The target is the Gll2289 protein from Gloeobacter, and the binder is a small designed protein.

Target sequence: MVALSRRHFVSSSLAGAAALWLPAGARAAACPRTESLTAGPFYRRGAPDSTDLRLSGVAGRELVLDLTVRGQDCKPVFPVLIDLWHADPRGNYDLEGFRFRTRHASDRPGVRLVTFVPGRYPGRTPHLHLTVSAPGHRPLTTQLYFPGAALNERDFLFRPSLLLNLASDIQSAGPLSGSYTFYLQPA
Starting binder sequence: MDSIDIKDELLEVFREKGSPEAMFEYFAEVSGYSENELKVVRERFKELMEEKGDSATEEDLIDFLKEVQ

This is the structural model for those sequences.
């Protein structure tokens, strides 16, 4: 039903002037584009599909992530494929297995994931790595950051546009609940 | 204990010694990566040196540092 452009905006009566109606930069960009960042060196292909990455026997602060995916037109995008990987609570990556890694397919425009807050390591503030993919859109690889983390302004990869929205004060005890909306570019 | 922005220190090592290898060895010392993480990063550095060698620029090294953090 999304033949909107054919029936509403490109009627036959405008055929002769269509080129004059496409200004440079063409589309009214309705929503911002999410900034991309490097995948870093620790991505591992083949992570199992899981929405709960917590491990028994690992001391960590629980993190609930509500991730939403939209297009440049601000509309929900689905199905989506979300790759997430991050350091464990001590700041170490699992390079032999798939702890704190998932490649999750969702038939909704988003996902709820549960994990532990990643630890920092020298040179890097706590962060999450993600790749978000969807049919008809360019894959987006980026990182998400924690508002209030003391080292954000010292991390040369940090971008303020990539801060999670936290539901509770990061100084509060207990689980964190964060959200973020990705805006994908059309292919 | 506070995060150290080591990028400028690393580039200073490169400028002073004229050596990407000297910069990398300092990075390996101060990065805090585990032994296994350093193996991964060292392989990426070897690839950079095979591609660029003595032709590596400061921009190449900055790009490398972004890719391994």
């Amino acid at each position: 039903m999304v033949a909107l452009s054919r029936r509403h905006f490109v009627s036959s009566s405008l055929a002769g002037a269509a080129a004059l109606w496409l200004p440079a930069g063409a589309r009214a960009a309705a929503c911002p584009r999410t900034e991309s960042l490097t995948a870093g060196p620790f991505y591992r292909r083949g992570a199992p599909d899981s929405t709960d990455l917590r491990l028994s026997g690992v001391a960590g602060r629980e993190l609930v992530l509500d991730l939403t995916v939209r297009g440049q037109d601000c509309k929900p995008v689905f199905p989506v494929l979300i790759d997430l990987w991050h350091a464990d609570p001590r700041g170490n990556y699992d390079l032999e297995g798939f702890r704190f890694r998932t490649r999750h397919a969702s038939d909704r425009p988003g996902v709820r994931l549960v994990t532990f807050v990643p630890g920092r390591y020298p040179g890097r503030t706590p962060h999450l790595h993600l790749t978000v993919s969807a049919p008809g859109h360019r894959p987006l690889t980026t990182q998400l950051y924690f508002p209030g983390a003391a080292l954000n302004e010292r991390d040369f990869l940090f971008r303020p546009s990539l801060l999670l929205n936290l539901a509770s004060d990061i100084q509060s005890a207990g689980p964190l609940s964060g959200s973020y909306t990705f805006y994908l570019q059309p292919a | 204990m506070d995060s150290i922005d080591i990028k400028d220190e690393l580039l200073e090592v490169f400028r002073e010694k004229g050596s990407p290898e000297a910069m990398f060895e300092y990075f390996a010392e101060v990065s805090g990566y585990s032994e296994n993480e350093l193996k991964v990063v060292r392989e990426r550095f070897k690839e950079l040196m095979e591609e660029k060698g003595d032709s590596a620029t400061e921009e190449d090294l900055i790009d490398f540092l972004k890719e391994v953090q």

Every structure and every outcome below is computed, not measured: each verdict on binding is a prediction that rests on a modelled interface.

## Round 1: I4K

Problem: In what direction, if any, would I4K, in the binder's helix 1, move predicted binding to the target?

Solution: Upward, by a plain margin, according to the prediction. The binder's Ile4 only grazes the target's Gly123. Lys4 packs against the target's Arg154 and Phe156, its side chain hydrogen-bonds to the backbone of Glu153, and its backbone pairs with that of Arg154. The likely reason is that lysine brings a polar group isoleucine lacks. The binder's Gln69 loses a backbone hydrogen bond to Tyr121, but Lys4 is carried forward.

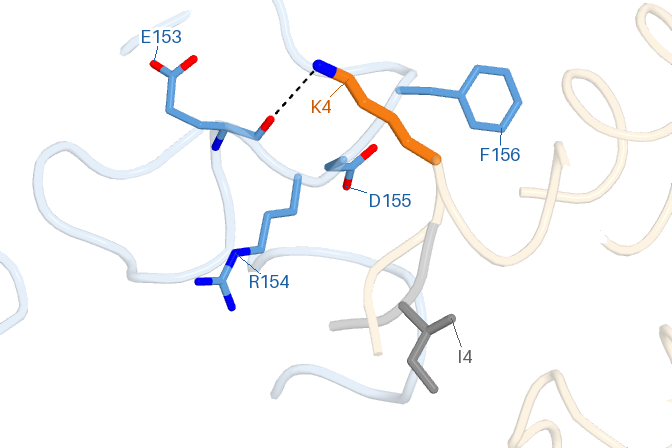
Close-up of I4K, with the old binder laid onto the new pose: old side chain gray, new one orange, and the target's Glu153, Arg154, Asp155 and Phe156 blue. Each close-up shows one of several predicted models, with close polar atoms joined by dashes; only those that persist from model to model count as bonds in the text.

## Round 2: Y33R, N36K and E37D

Problem: Does combining Y33R, in a loop, with N36K and E37D, at the start of helix 3, sacrifice predicted binding strength?

Solution: No, strength is predicted to improve plainly. The binder's Tyr33 packs on the target's Phe42 and Tyr121; Arg33 keeps only Tyr121. Lys36 packs on Leu95, which Asn36 merely brushes. Glu37 packs on Phe42 and Leu95 and bonds to the backbone of Tyr93, whereas Asp37 packs on Phe42 and Tyr121 and hydrogen-bonds to Tyr121. That new polar bond may help, but no single replacement can claim the credit. All three are carried forward.

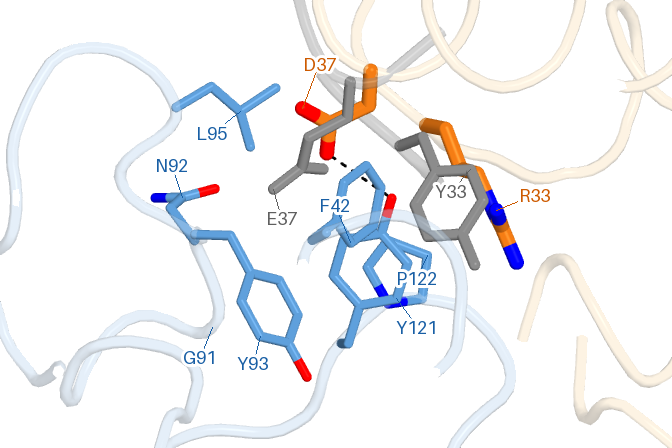
Close-up of Y33R and E37D, with the target's Phe42, Gly91, Asn92, Tyr93, Leu95, Tyr121 and Pro122.

## Round 3: D8E, L48F and Q69F

Problem: Should D8E (helix 1), L48F (helix 3) and Q69F (the binder's last residue) go into the affinity-maturation round together?

Solution: No; the trio is predicted to undermine binding badly. In the running best, Asp8 and Leu48 have no steady contact with the target. Gln69 hydrogen-bonds through its backbone to the target's Arg124 and packs on Arg124, Phe156 and Leu157. The variant's modelled placement is too uncertain to read new contacts from, so the cause stays open. The running best is unchanged.

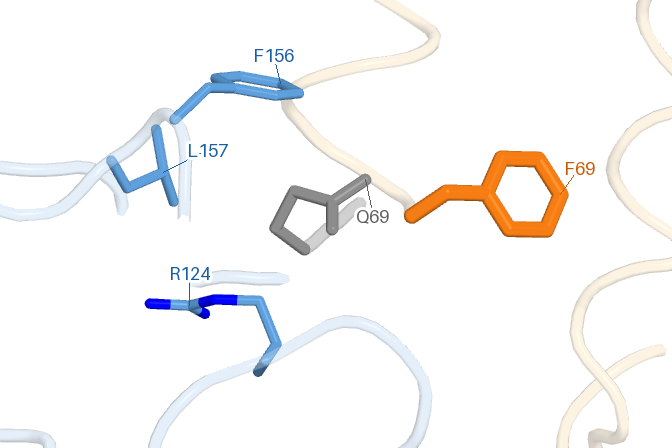
Close-up of Q69F, with the variant laid onto the earlier design's pose and the target's Arg124, Phe156 and Leu157 drawn.

## Round 4: S3E, E67N and Q69L

Problem: When you have a moment, I would like to know how the variant with S3E (helix 1), E67N (helix 4) and Q69L (the chain end) compares with the running best in predicted affinity.

Solution: It is expected to match it closely. Ser3 loses its bonds to the target's Gly123 and Phe156, with Glu3 only brushing Arg154, and Lys4 loses its hydrogen bonds to Glu153 and Arg154. In exchange, Asn67 packs on Thr38, Lys66 gains a backbone bond to Thr38, and Arg33 bonds to the backbone of Pro122. Leu69 keeps the backbone bond to Arg124 and the packing on Phe156. Gains and losses seem to offset each other. None of the three is carried forward.

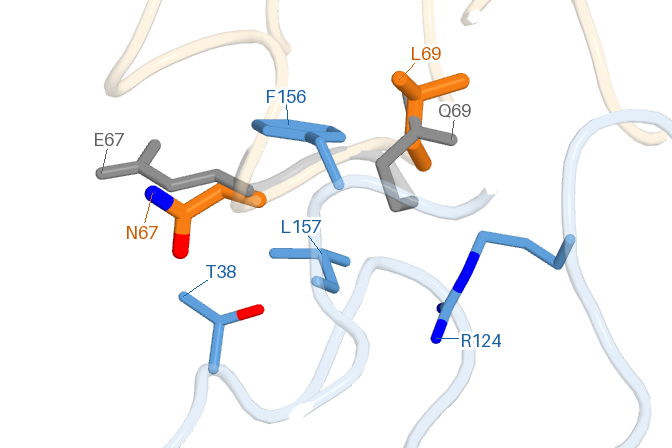
Close-up of E67N and Q69L, with the target's Thr38, Arg124, Phe156 and Leu157.

## Round 5: E29K, R33M and D37H

Problem: Weaker or stronger: the binder with E29K (helix 2), R33M (loop) and D37H (helix 3)?

Solution: Weaker, plainly, by prediction. Residue 29 has no steady target contact before or after, and Met33 still packs on the target's Tyr121, as Arg33 does. His37 packs more widely, adding Asn92, Tyr93 and Leu95, and bonds to the backbone of Tyr93, but Asp37's hydrogen bond to Tyr121 is gone. Gln69 also stops packing on Phe156 and Leu157. Losing the Tyr121 bond may cost more than the extra packing returns, though the three replacements are not separated. The running best stays.

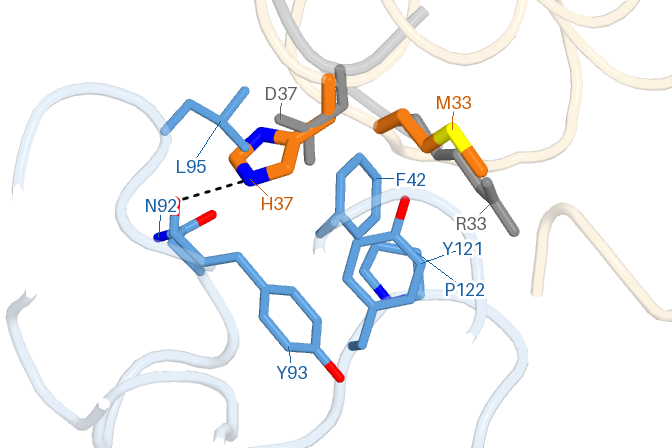
Close-up of R33M and D37H, with the target's Phe42, Asn92, Tyr93, Leu95, Tyr121 and Pro122.

## Round 6: K7I, R33K and K66R

Problem: I'm deciding whether to order the variant with K7I (helix 1), R33K (loop) and K66R (helix 4). Is it predicted to bind better or worse than the running best?

Solution: Worse; predicted binding drops sharply. In the running best, Lys7 packs on the target's Phe156, Arg33 on Tyr121, and Lys66 on Phe156 and Leu157. The model finds no dependable placement for the variant, so its contacts explain nothing. R33K and K66R both keep a positive charge, so charge at those two positions is not an obvious culprit. The running best stays.

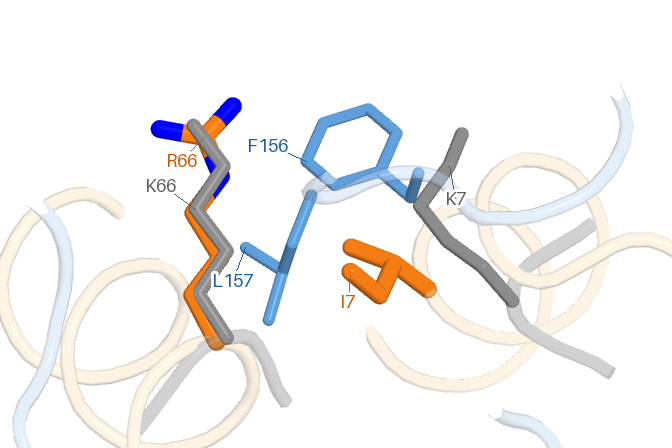
Close-up of K7I and K66R, with the target's Phe156 and Leu157.

## Round 7: K4L, S31E and D37Y

Problem: In what direction, if any, would K4L (helix 1), S31E (helix 2) and D37Y (helix 3) move predicted binding?

Solution: Downward, and far. Lys4 holds the target's Glu153 and Arg154 through hydrogen bonds, Asp37 bonds to Tyr121, and Ser31 only skims Pro122. No trustworthy pose emerges for the variant. One plausible factor is that leucine's side chain has no polar group to replace lysine's hydrogen bond, but the three are not tested apart. The running best stays.

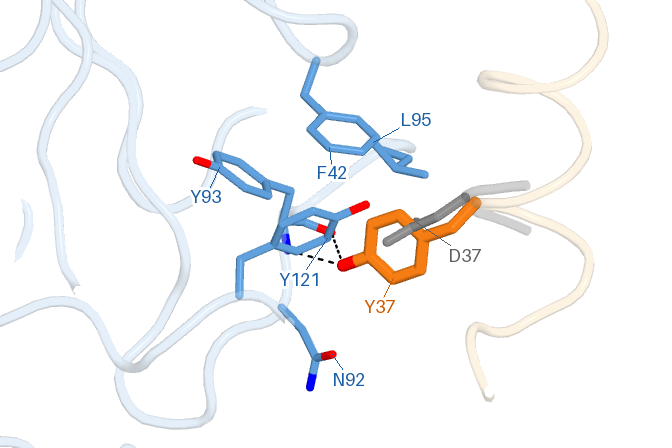
Close-up of D37Y, with the target's Phe42, Asn92, Tyr93, Leu95 and Tyr121.

## Round 8: L48F

Problem: Does L48F, in helix 3, sacrifice predicted binding strength?

Solution: No, strength is predicted to be preserved, at about the same level. Neither Leu48 nor Phe48 makes a steady contact with the target, which fits the lack of change. As a lone replacement, this also makes L48F an unlikely sole cause of the drop in round 3. It is not carried forward.

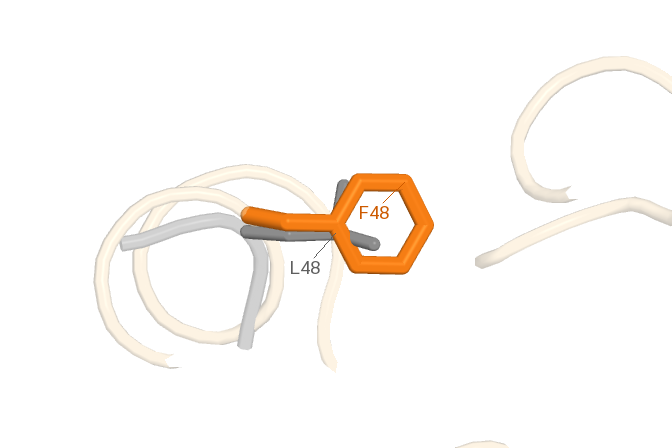
Close-up of L48F, with no target residue close enough to be drawn.

## Round 9: D37R, L65T and E67D

Problem: Should D37R (helix 3), L65T and E67D (both helix 4) go into the affinity-maturation round?

Solution: No; they are predicted to undermine binding severely. Asp37 packs on the target's Phe42 and hydrogen-bonds to Tyr121. Leu65 lightly touches Phe156, and Glu67 lightly touches Thr38, Gly40 and Pro41. The variant's pose is too unsure to interpret. D37R swaps a negative charge for a positive one, a likely liability, but its share of the loss is unknown. The running best stays.

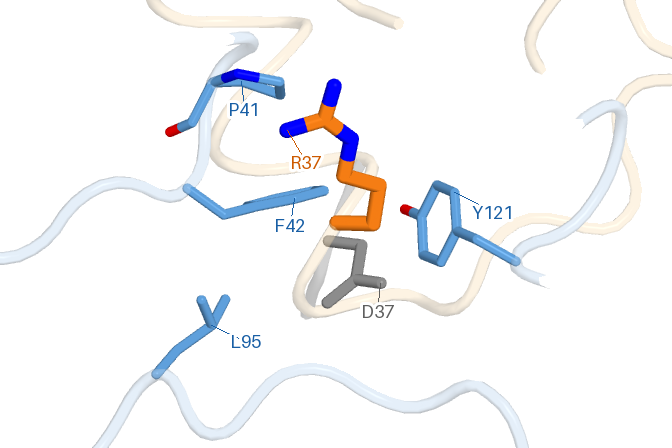
Close-up of D37R, with the variant laid onto the earlier design's pose and the target's Pro41, Phe42, Leu95 and Tyr121 drawn.

## Round 10: D2E, K36R and D37L

Problem: How does the variant with D2E (near the chain start), K36R and D37L (both helix 3) compare with the running best in predicted affinity?

Solution: It falls far short. Glu2 still packs on the target's Arg154 but loses Asp2's salt bridge with it. Arg36 forms a salt bridge with Glu96 in place of Lys36's packing on Leu95. Leu37 packs on Phe42, Tyr93 and Tyr121, yet its nonpolar side chain cannot hydrogen-bond to Tyr121 as Asp37 does. That may be part of the loss, though the replacements came together. The running best stays.

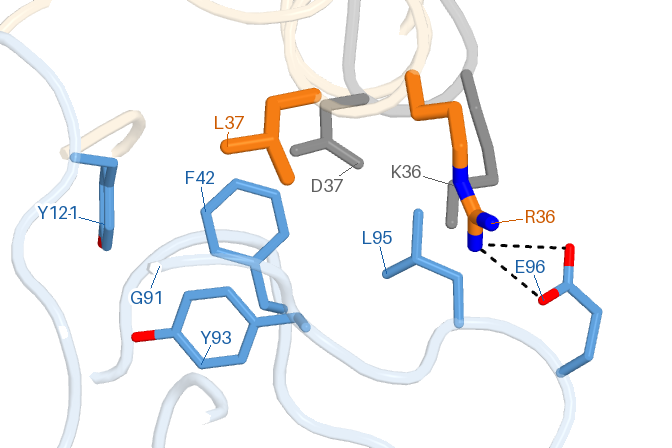
Close-up of K36R and D37L, with the target's Phe42, Gly91, Tyr93, Leu95, Glu96 and Tyr121.

## Round 11: L65D

Problem: Weaker or stronger: the binder with L65D, in helix 4?

Solution: Much weaker, by prediction. Leu65 only grazes the target's Phe156, and Asp65 has no steady contact. Lys4 also loses its backbone pairing with Arg154. With a single replacement, the drop belongs to L65D: a charged side chain is probably a poor substitute for a greasy one here. Still, the few contacts lost do not account for so large a fall. The running best stays.

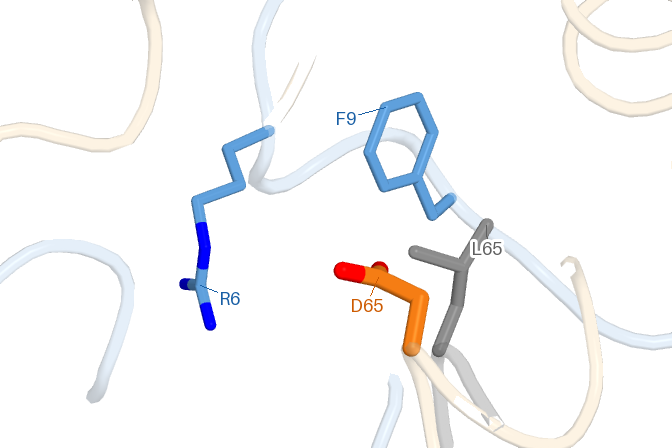
Close-up of L65D, with the old binder laid onto the new pose and the target's Arg6 and Phe9 drawn.

## Round 12: S3L, D5L and D37R

Problem: I'm deciding whether to order the variant with S3L, D5L (both helix 1) and D37R (helix 3). Is it predicted to bind better or worse than the running best?

Solution: Worse, by a wide margin. Ser3 hydrogen-bonds to the target's Gly123 and Phe156, Asp5 forms a salt bridge with Arg154, and Asp37 bonds to Tyr121. The variant has no reliable modelled pose. All three replacements remove a polar or acidic side chain from a spot where it bonds to the target, which probably hurts, but the blame cannot be divided. The running best stays.

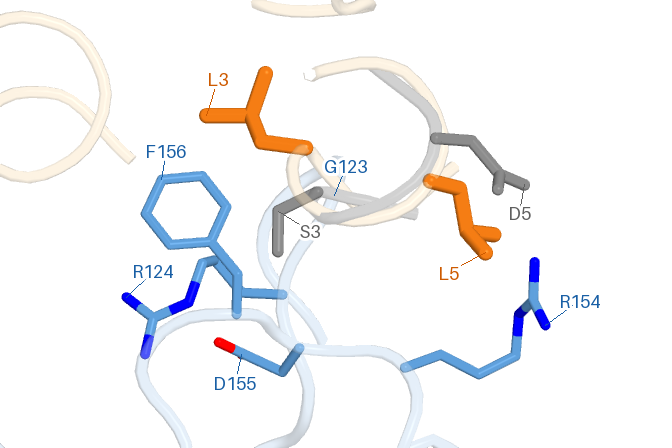
Close-up of S3L and D5L, with the variant laid onto the earlier design's pose and the target's Gly123, Arg124, Arg154, Asp155 and Phe156 drawn.

## Round 13: G32A, R33W and R44Q

Problem: In what direction, if any, would G32A, R33W (both in the loop before helix 3) and R44Q (helix 3) move predicted binding?

Solution: Downward, and steeply. Gly32 barely meets the target's Pro122, Arg33 packs on Tyr121, and Arg44 packs on Pro41. The model cannot place the variant with confidence, so the contacts do not say which replacement matters. The running best stays.

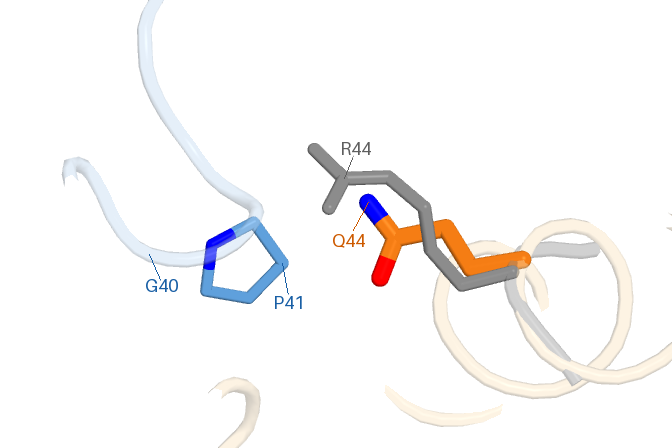
Close-up of R44Q, with the variant laid onto the earlier design's pose and the target's Gly40 and Pro41 drawn.

## Round 14: S3N, K7R and D37E

Problem: Do S3N, K7R (both helix 1) and D37E (helix 3) sacrifice predicted binding strength?

Solution: Yes, a great deal of it. Asn3 drops Ser3's bonds to the target's Gly123 and Phe156 and only brushes Arg154. Arg7 still packs on Phe156. Glu37 packs on Phe42 and Leu95 and bonds to the backbone of Tyr93, giving up Tyr121. Since glutamate is as acidic as aspartate, charge alone does not seem to be what residue 37 provides; its length may matter too. The three remain untested apart, and the running best stays.

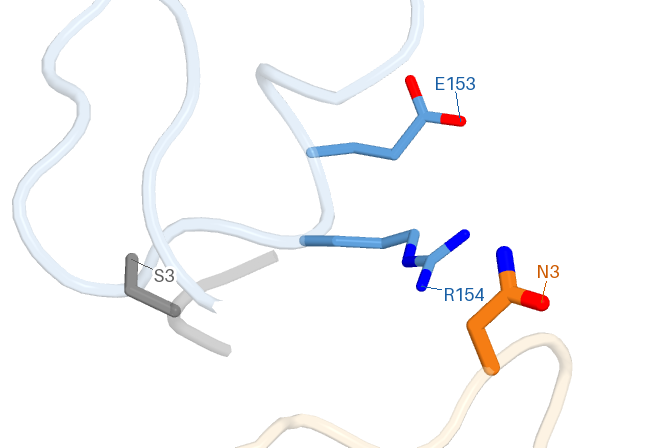
Close-up of S3N, with the old binder laid onto the new pose and the target's Glu153 and Arg154 drawn.

## Round 15: K4I, R33I and Q69M

Problem: Should K4I (helix 1), R33I (loop) and Q69M (chain end) go into the affinity-maturation round?

Solution: No; they are predicted to undermine binding heavily. Ile4 packs broadly, on the target's Gly123, Arg124, Leu151, Arg154 and Asp155, but Lys4's hydrogen bonds to Glu153 and Arg154 vanish. Ile33 still packs on Tyr121, and Met69 keeps the backbone bond to Arg124. Broader greasy packing probably does not make up for the lost polar bonds, though the combination hides each share. The running best stays.

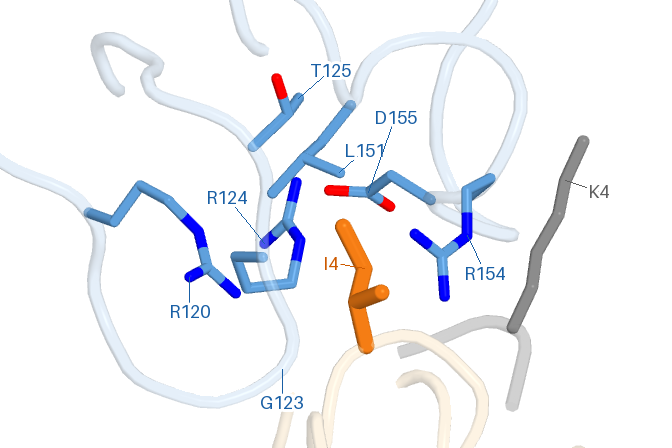
Close-up of K4I, with the old binder laid onto the new pose and the target's Arg120, Gly123, Arg124, Thr125, Leu151, Arg154 and Asp155 drawn.

## Round 16: Y26K, D54N and Q69F

Problem: How does the variant with Y26K (helix 2), D54N (loop) and Q69F (chain end) compare with the running best in predicted affinity?

Solution: It plainly outperforms it. Residues 26 and 54 have no steady target contact before or after. Phe69 keeps the backbone bond to the target's Arg124 and packs on Arg124 and Phe156, letting go of Leu157, while Lys66 gains a backbone bond to Thr38. An aromatic ring against Phe156 may help, but the gain is shared among three replacements. All three are carried forward.

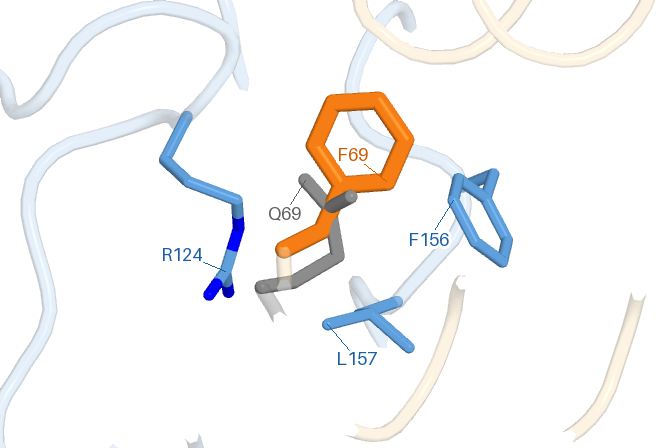
Close-up of Q69F, with the target's Arg124, Phe156 and Leu157.

## Round 17: K36M

Problem: Weaker or stronger: the binder with K36M, in helix 3?

Solution: Far weaker, by prediction. Lys36 packs on the target's Leu95 and forms a salt bridge with Glu96. Met36 packs on both residues but carries no charge, so the salt bridge is lost, a likely reason for the fall. Asp37 also loses its contacts with Tyr121, and Lys66 its bond to Thr38. This replacement stands alone, so the drop is its own. The running best stays.

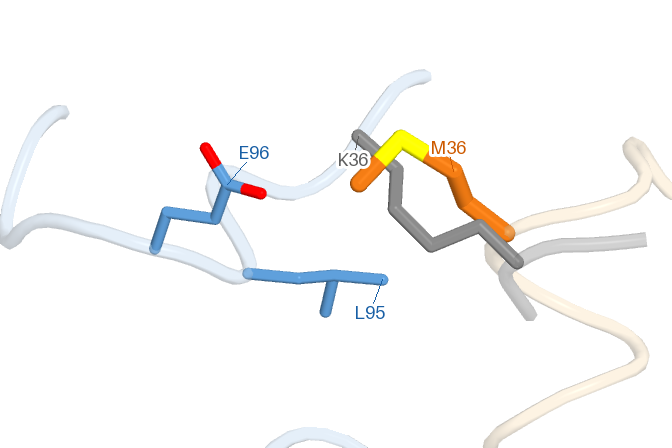
Close-up of K36M, with the target's Leu95 and Glu96.

## Round 18: D2K, E67L and V68E

Problem: I'm deciding whether to order the variant with D2K (near the chain start), E67L and V68E (both helix 4). Is it predicted to bind better or worse than the running best?

Solution: Worse, by a large margin. Asp2 packs on the target's Arg154, while Glu67 and Val68 only skim the stretch from Thr38 to Pro41. No confident placement is modelled for the variant. Lysine would set a positive charge near Arg154, a probable source of repulsion, but its part in the loss is not isolated. The running best stays.

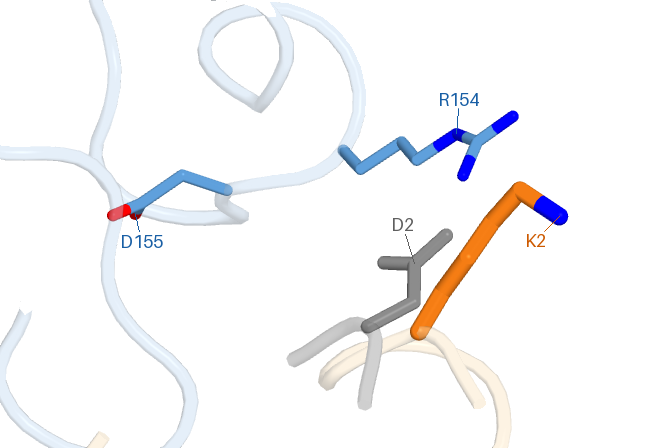
Close-up of D2K, with the target's Arg154 and Asp155.

## The overall best

The best design is the one from round 16, carrying I4K, Y26K, Y33R, N36K, E37D, D54N and Q69F. It is predicted to bind far better than the starting design.

Final binder sequence: MDSKDIKDELLEVFREKGSPEAMFEKFAEVSGRSEKDLKVVRERFKELMEEKGNSATEEDLIDFLKEVF

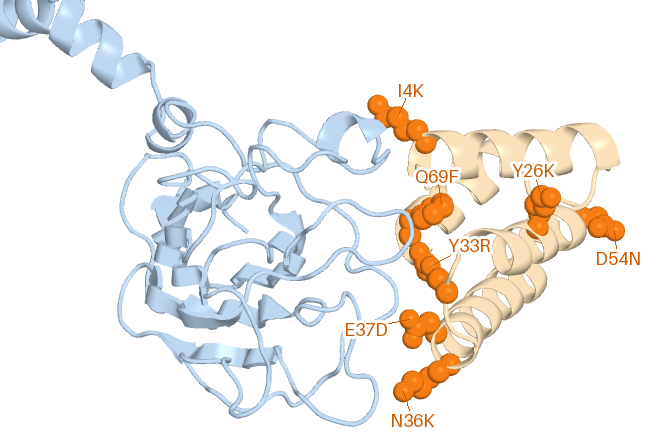
The whole final complex, target pale blue and binder pale orange, with the side chains that differ from the start as orange spheres.

## What this target wants from a binder

The predictions favor a polar, correctly charged rim around a few greasy contacts. At position 36, lysine is the best-supported choice: it sits beside the target's Leu95 and Glu96, and removing its charge alone is costly. At position 4, lysine clearly beats isoleucine in the starting design, and later variants with leucine or isoleucine there also fare badly, though in company. Its hydrogen bonds are not indispensable, since round 4 holds steady without them.

Position 37 favors aspartate, which reaches the target's Phe42 and Tyr121. Histidine, tyrosine, arginine, leucine and glutamate all appear in losing variants, but never alone. Near Arg154, acidic Asp2 and Asp5 look sensible, and lysine or leucine there looks risky. Arg33, Lys7 and Lys66 are best left alone, as every variant that changes them loses, again always in combination.

The chain end should keep its backbone bond to Arg124 and offer packing to Phe156. Phenylalanine does this in the best design, and leucine is tolerated. Leu65 should stay greasy: aspartate there is costly by itself. Val40, which packs on Pro41 and Phe42, is never varied, so its importance is only suggested by its contacts.

Above all, the predictions warn against trading a polar bond for broader packing. Several losing variants touch as much of the target as the running best, or more.